The starting design is a 65-residue minibinder with three helices, set against a cysteine hydrolase family protein from Chitinophagaceae. None of the binders described here has been made or assayed, and all structures and binding effects are computed predictions.

Target sequence: MDNECIVIIDPQKDFTSIHGSYARRHEGISQILDAKANINKLLTQIDKNRFVIVSSNYSINQFAGGLSICIPGTEGHEIDINANTSFTYVSKKEHSCFSSFEFLHYLNTNHIHKLVLCGFLAEYCVMGTATDALRNGYTVSLLEDCIGTGDDVQERKNKSLSELKKLGAAVVSHEDYLNYLYTNPSLHR

Starting binder: MRIDDFDFDSDDDALYSLARALFLLIFGDDASEESFKRLWNYFRHLSPDQRRKYIERGLEYAERQ

This is the structural model for those sequences.
């Protein structure tokens, strides 16, 4: 009944690399790099079948201001976490994962009722996905130190997580989540 | 299905029928009411232009299946 998955949203080089399109537009991505490191720690400690990795396939003219980000076929689109081809990958073309029929199909097939959210950016794809999940009766946990945005806009992350908590999401650290899994060994199998 | 003539600024009854048809096309025998509620709640909160894009993408997805 309470099947859960860990959703890693947009762990792509355009967000997570100092050479990516996002870093060029912001005054540092150190918090994103910390979140990526914490995500990689989860990948080493939790069975790969618990994860779904969501990548965005955006179009060149999709965002105002001339931002080109996560365009298929570019280096910036590439996954930038320590996950091999045996992990589950789905794609999306809008901010919310609920815009993706691949994602909806995964949730339906695996009878998922709880989402544990990680990834990028806190105030966009993570916020949109969490909001949609809560509206649809999902239990939502946000791993706050696995969720990132630009160093110069951390107030946006703080506001987004605060609003999601008001809407009913749990906000925890990756260490608290690992401790929870450790004390519930059936979730490790 | 004739998407070109559909009014995506329609009332909930018309939008619901369209969303239901798409859902059954994509999920078939794997369909559940819980999963449909999720699709419907996402779809209904979209703008009319976004609703059209969503249906077009759903039809493309169904054809690739």

On the first helix, binder Leu22 and Ile26 rest against target Phe101, and binder Phe27 against target Leu104 and His105. Binder Asp30, Ser32 and Ser35 hydrogen bond to target Asn108. On the second helix, binder Arg38 and Asn41 meet target Asn136, while binder Tyr42 lies against target Phe98, Ser99 and Asp132. The third helix places binder Tyr54 and Tyr61 on target Phe101, and binder Lys53 and Arg57 in salt bridges with target Glu94.

All mutations are in the binder. Each candidate is built from, and compared with, the parent sequence, meaning the best design up to that point.

## Candidate 1: positions 39 and 57

After mutation of Leu39 to Phe and Arg57 to Lys, the binder is predicted to bind far more loosely. In the parent sequence, Leu39 grazes target Phe101 and Leu104, while Arg57 lies along target Lys93 and pairs with target Glu94. The candidate has no reliable docked structure to compare. A ring at position 39 may crowd the interface, but the two mutations cannot be separated, and neither is kept.

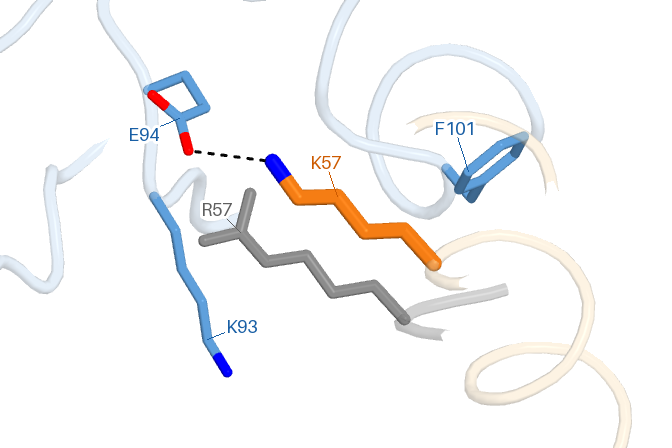
Arg57 to Lys near target Lys93, Glu94 and Phe101, with the old side chain in gray, the new one in orange and target residues in blue. The close-ups each come from a single predicted structure, whose polar contacts are dashed; a bond that most other predictions lack is treated as absent in the text.

## Candidate 2: position 32

Predicted binding with Ser32 to Thr holds about level. The loop serine hydrogen bonds to target Asn108, whereas threonine only brushes it. Binder Phe27 gains contact with the same asparagine, which may offset the loss. The parent sequence is unchanged.

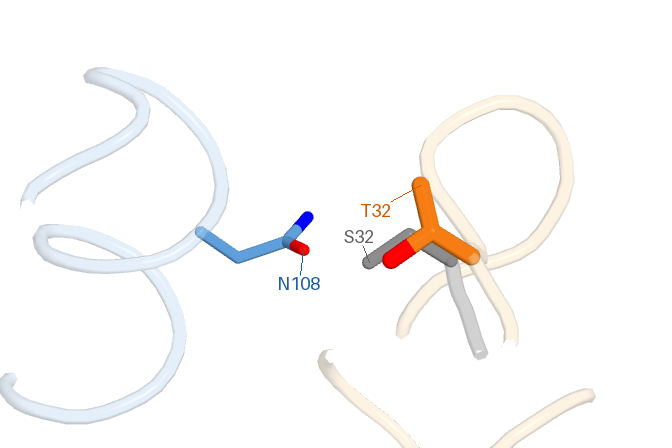
Ser32 to Thr beside target Asn108.

## Candidate 3: positions 26, 31 and 53

Given Ile26 to Val, Ala31 to Ile and Lys53 to Arg, the candidate is expected to surpass the parent sequence in binding the target. The smaller Val26 still sits on target Phe101, and Arg53 preserves the salt bridge to target Glu94. Ile31 lightly touches target Asn108, where alanine makes no lasting contact.

Elsewhere, binder Arg38 exchanges its hydrogen bond to target Tyr138 for bonds to the backbone of target Asn136 and Gly137. Target Asn108 gains packing from binder Phe27, but loses the hydrogen bond from binder Ser32 and the packing from binder Ser35. The gain cannot be assigned to any one mutation, and all three are carried forward.

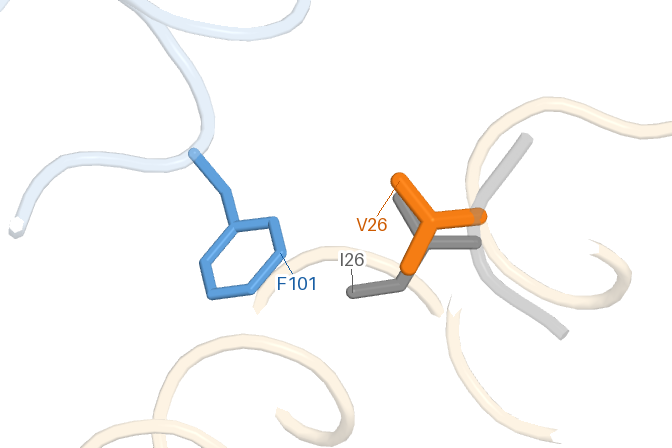
Ile26 to Val beside target Phe101.

## Candidate 4: positions 39, 60 and 61

Leu39 to Val, Glu60 to Phe and Tyr61 to Trp together give what is predicted to be a far poorer binder than the parent sequence. Leu39 reaches target Leu104, but the shorter valine does not. Phe60 gives up the glutamate's slight contact with target Lys93. Trp61 still covers target Phe101, Glu102 and His105, but lacks the tyrosine's hydrogen bond to that histidine.

Binder Arg38 also loses its bond to target Gly137, although binder Ile31 settles against target Asn108. Any of the losses could contribute, and the mutations are discarded.

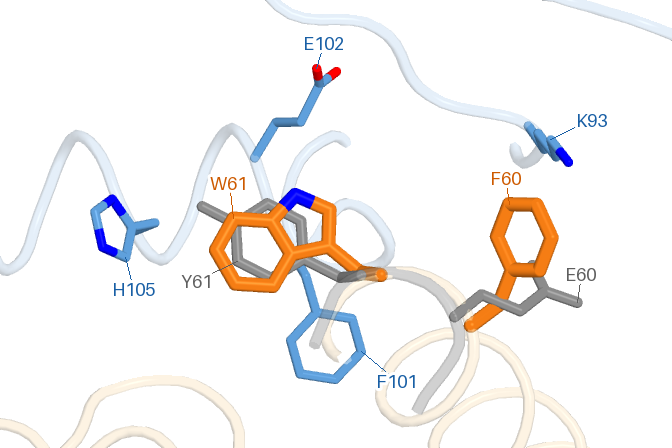
Tyr61 to Trp and Glu60 to Phe, with target Lys93, Phe101, Glu102 and His105.

## Candidate 5: position 54

After mutation of Tyr54 to Phe, the binder is predicted to bind more tightly. Both rings lie against target Phe101 and Leu104, so the contacts alone do not explain the gain. The tyrosine hydroxyl has no hydrogen bond to the target, and removing it plausibly avoids the cost of burying a polar group among nonpolar side chains. Phe54 enters the parent sequence.

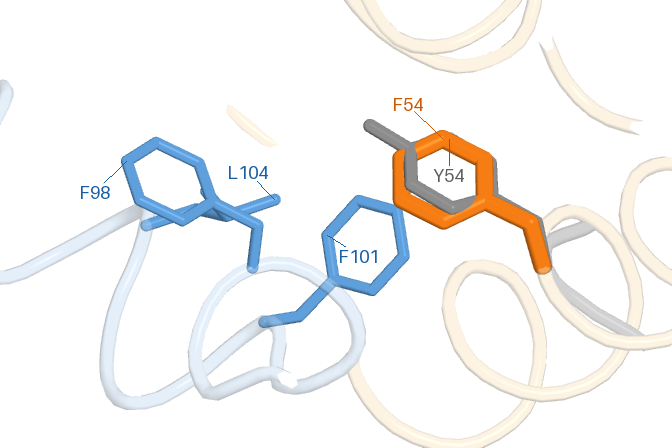
Tyr54 to Phe, with target Phe98, Phe101 and Leu104.

## Candidate 6: position 32

Binding with Ser32 to Thr, now in the updated parent sequence, is computed to stay much the same. Here serine only skims target Asn108, while the threonine residue forms a backbone hydrogen bond to it. Binder Arg57 also gains contact with target Lys93. These additions bring no evident benefit, and serine stays.

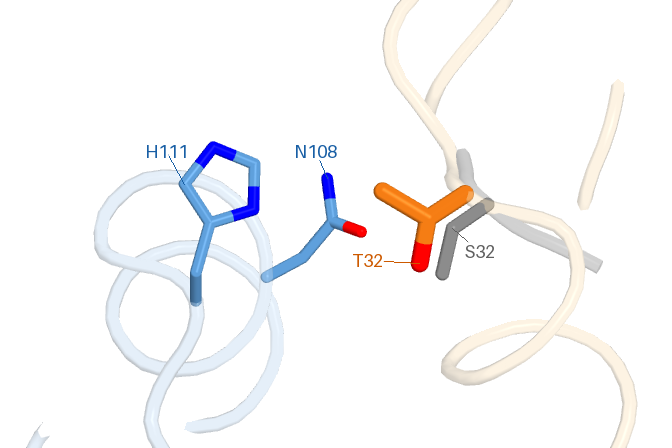
Ser32 to Thr near target Asn108 and His111.

## Candidate 7: position 54

Given Phe54 to Leu, the candidate is expected to fall far short of the parent sequence in binding. Leucine retains target Phe101 and touches target Ser99, but no longer reaches target Leu104. Binder Arg57 loses contact with target Phe101, and binder Arg38 its bond to target Gly137. New packing by binder Phe23 on target Phe101 and binder Tyr42 on target Asn136 evidently does not compensate.

With the tyrosine result, this suggests that the site needs the breadth of an aromatic ring, preferably a nonpolar one. Phe54 is retained.

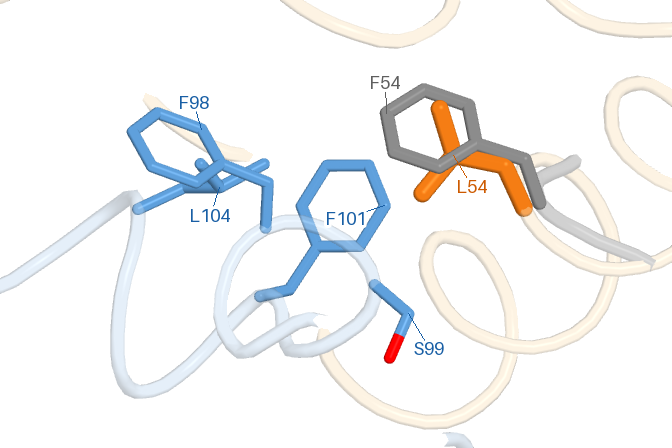
Phe54 to Leu, with target Phe98, Ser99, Phe101 and Leu104.

## Candidate 8: positions 38, 41 and 61

Arg38 to Leu, Asn41 to Tyr and Tyr61 to Arg yield a binder predicted to be much weaker than the parent sequence. Arg38 hydrogen bonds to target His113 and to the backbone of target Asn136 and Gly137, which a leucine side chain cannot do. Asn41 bonds to target Asn136 and the backbone of target Arg135, and Tyr61 to target His105.

No dependable binding mode emerges for the candidate. Disturbing polar contacts on both sides of the interface is a plausible cause, though each mutation's share is unknown. None is kept.

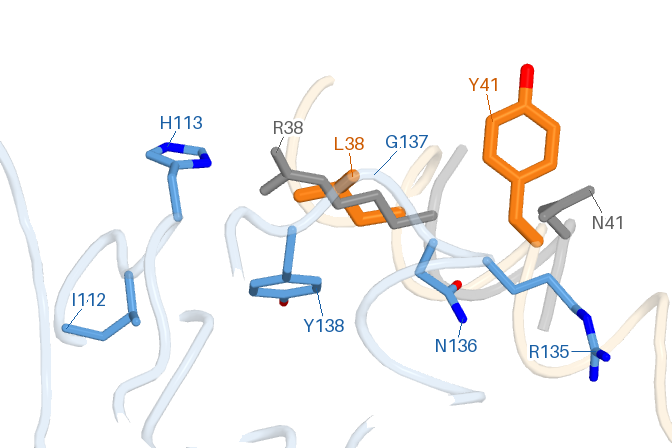
Arg38 to Leu and Asn41 to Tyr, with target Ile112, His113, Arg135, Asn136, Gly137 and Tyr138.

## Candidate 9: positions 30, 41 and 57

After mutation of Asp30 to Ser, Asn41 to Arg and Arg57 to Lys, the binder is expected to bind much more loosely. Ser30 preserves the backbone hydrogen bond to target Asn108, and Lys57 keeps both the salt bridge to target Glu94 and contact with target Phe101. Arg41 bonds to the backbone of target Asn136, but loses the asparagine's bond to the backbone of target Arg135.

The added positive charge near that target arginine may be unfavorable, yet the contact changes are modest for so large a drop. The parent sequence stands.

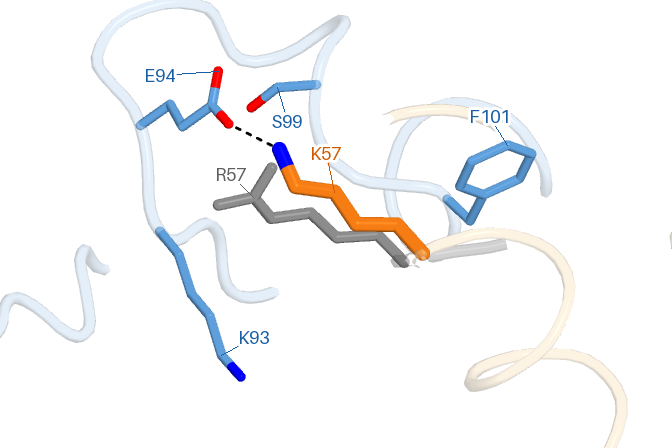
Arg57 to Lys, with target Lys93, Glu94, Ser99 and Phe101.

## Candidate 10: position 34

Predicted binding with Glu34 to Leu improves. The glutamate only grazes target His113, and leucine makes no persistent target contact, so the effect is probably indirect. Nearby, binder Ser32 gains a backbone hydrogen bond to target Asn108, and binder Ser35 packs against it. Leucine may help to seat the start of the second helix. The mutation is carried forward.

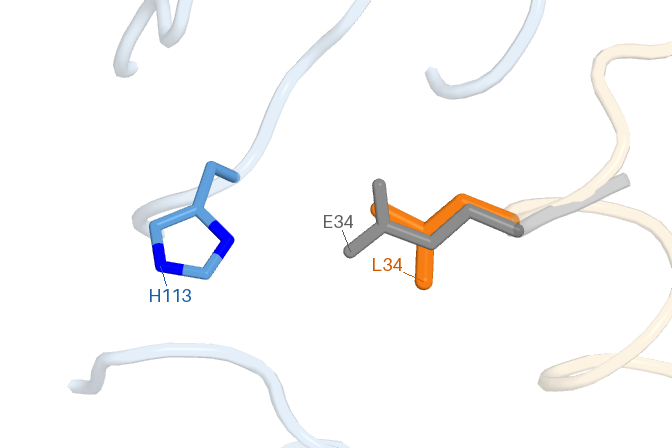
Glu34 to Leu near target His113.

## Candidate 11: positions 39 and 57

Given Leu39 to Ile and Arg57 to Asp, the candidate is expected to bind better than the parent sequence. Ile39 keeps the leucine's contact with target Leu104. Asp57 gives up the salt bridge to target Glu94, but stays against target Phe101 and hydrogen bonds to its backbone, an interaction suited to a short carboxylate side chain.

Binder Phe23 and Phe27 also gain contact with target Phe101, and binder Tyr42 with target Ser99, suggesting a snugger fit. Binder Arg53 remains to pair with target Glu94. Both mutations are adopted, with their separate effects unresolved.

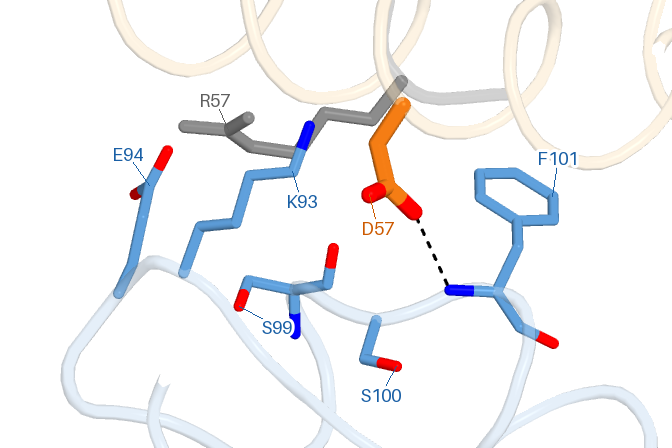
Arg57 to Asp, with target Lys93, Glu94, Ser99, Ser100 and Phe101.

## Candidate 12: position 21

Ala21 to Ser gives a binder predicted to be on par with the parent sequence. This position in the first helix has no steady contact with the target in either form, consistent with a small added hydroxyl mattering little. Alanine is retained.

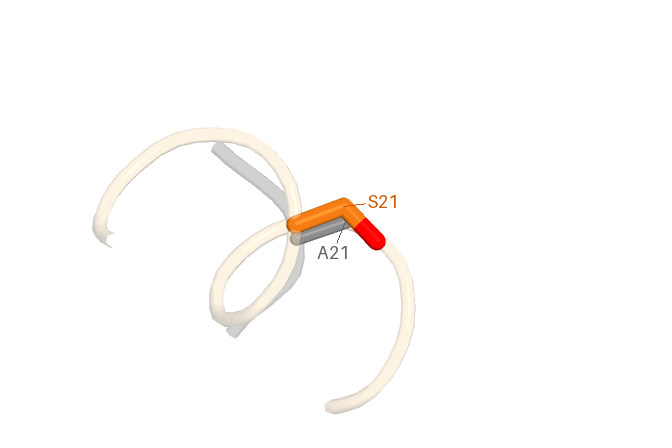
Ala21 to Ser, with no target residue close enough to be drawn.

## Candidate 13: positions 34, 42 and 61

After mutation of Leu34 to Asn, Tyr42 to Lys and Tyr61 to Leu, the binder is predicted to bind far less tightly. Leu34 has no direct contact to lose, but Tyr42 covers target Phe98, Ser99 and Asp132, and Tyr61 covers target Phe101, Glu102 and His105. The candidate cannot be placed on the target with confidence. Removing both broad rings is a likely cause, although the mutation at position 34 may contribute. All three are dropped.

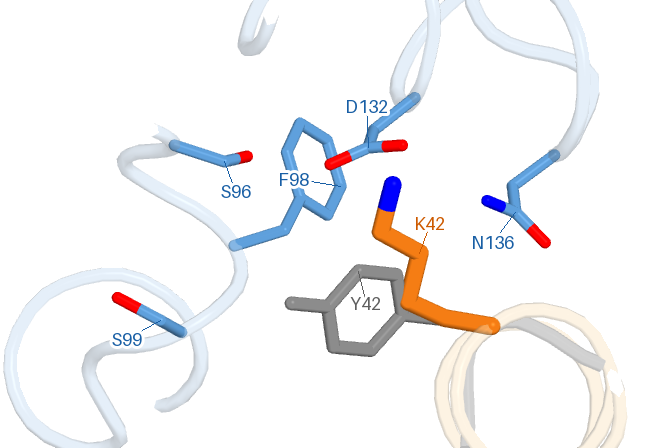
Tyr42 to Lys, with the candidate laid onto the earlier design's pose, near target Ser96, Phe98, Ser99, Asp132 and Asn136.

## Candidate 14: positions 27 and 39

Computed binding with Phe27 to Arg and Ile39 to Met worsens sharply. Phe27 spans target Phe101, Leu104, His105 and Asn108, whereas arginine only brushes the histidine. Met39 contacts target Phe101 in place of target Leu104. Binder Asp30 and Ser32 lose their backbone bonds to target Asn108, and binder Arg53 its packing on target Glu94.

A flexible, charged side chain seems a poor substitute for the ring on this largely nonpolar patch, though methionine may share responsibility. Neither mutation is kept.

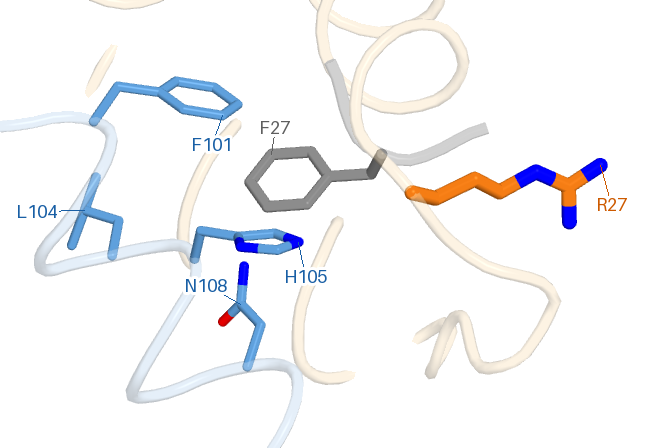
Phe27 to Arg, with target Phe101, Leu104, His105 and Asn108.

## Candidate 15: positions 32 and 65

Given Ser32 to Thr and Gln65 to Leu, the candidate is expected roughly to equal the parent sequence in binding. Serine and threonine make the same backbone hydrogen bond to target Asn108. At the chain end, leucine adds only a glancing contact with target His105, where glutamine has none that lasts. The parent sequence is unchanged.

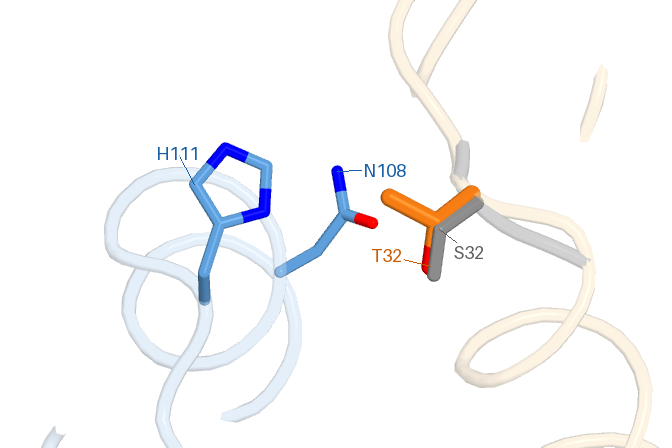
Ser32 to Thr, with target Asn108 and His111.

## Candidate 16: positions 2 and 15

Arg2 to Asp and Leu15 to Asp make a predicted poorer binder than the parent sequence. Neither position steadily touches the target before or after, so contacts offer no explanation. Added negative charge on an already acidic stretch, or the loss of a leucine from the first helix, might destabilize the binder. The mutations are discarded.

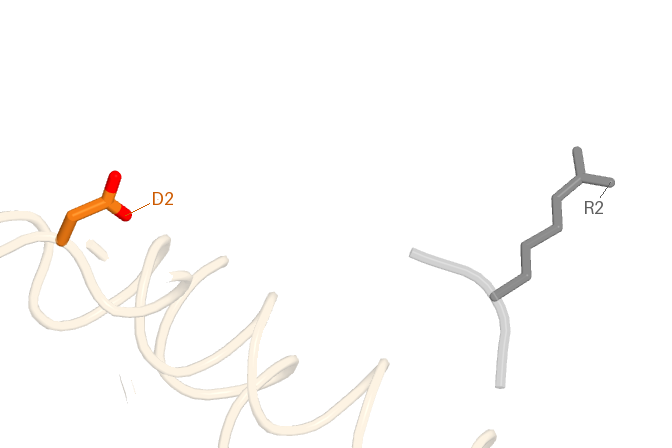
Arg2 to Asp, with the old binder laid onto the new pose and no target residue close enough to be drawn.

## Final design and target preferences

The best design is candidate 11, which carries Ile26 to Val, Ala31 to Ile, Glu34 to Leu, Leu39 to Ile, Lys53 to Arg, Tyr54 to Phe and Arg57 to Asp. It is predicted to bind far better than the starting design, with a confidently modelled interface.

Final binder: MRIDDFDFDSDDDALYSLARALFLLVFGDDISELSFKRIWNYFRHLSPDQRRRFIEDGLEYAERQ

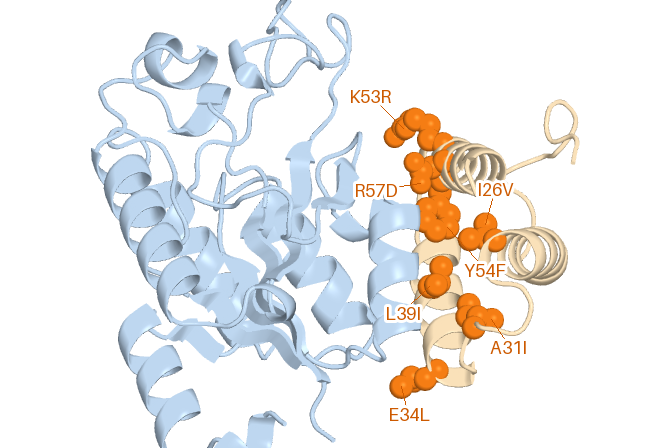
The whole final complex, with the target in pale blue, the binder in pale orange and side chains that differ from the start as orange spheres.

The predictions favor a nonpolar cluster over target Phe101 and Leu104, supplied by binder Leu22, Phe23, Val26, Phe27, Ile39 and Phe54. The evidence is clearest at binder position 54, where phenylalanine is preferred to tyrosine and strongly preferred to leucine. Binder position 39 accommodates leucine or isoleucine, while phenylalanine, valine and methionine appear only in much weaker candidates with other mutations. Binder Tyr42 and Tyr61 flank the cluster, the latter also hydrogen bonding to target His105.

Around this core, the predictions favor polar groups with matching partners. Binder Arg38 and Asn41 engage the region around target Asn136, the binder segment from Asp30 to Ser35 holds target Asn108, and binder Asp57 bonds to the backbone of target Phe101. Binder Arg53, Glu60 and Arg64 form salt bridges with target Glu94, Lys93 and Glu102, respectively. Leucine is favored over glutamate at binder position 34 despite lying off the interface, and small changes at binder positions 21 and 32 are tolerated.

On the evidence of combined mutations, the changes to avoid are replacing the rings at binder positions 27, 42 and 61, disrupting the hydrogen bonds from binder positions 38 and 41, and placing aspartates at binder positions 2 and 15 together.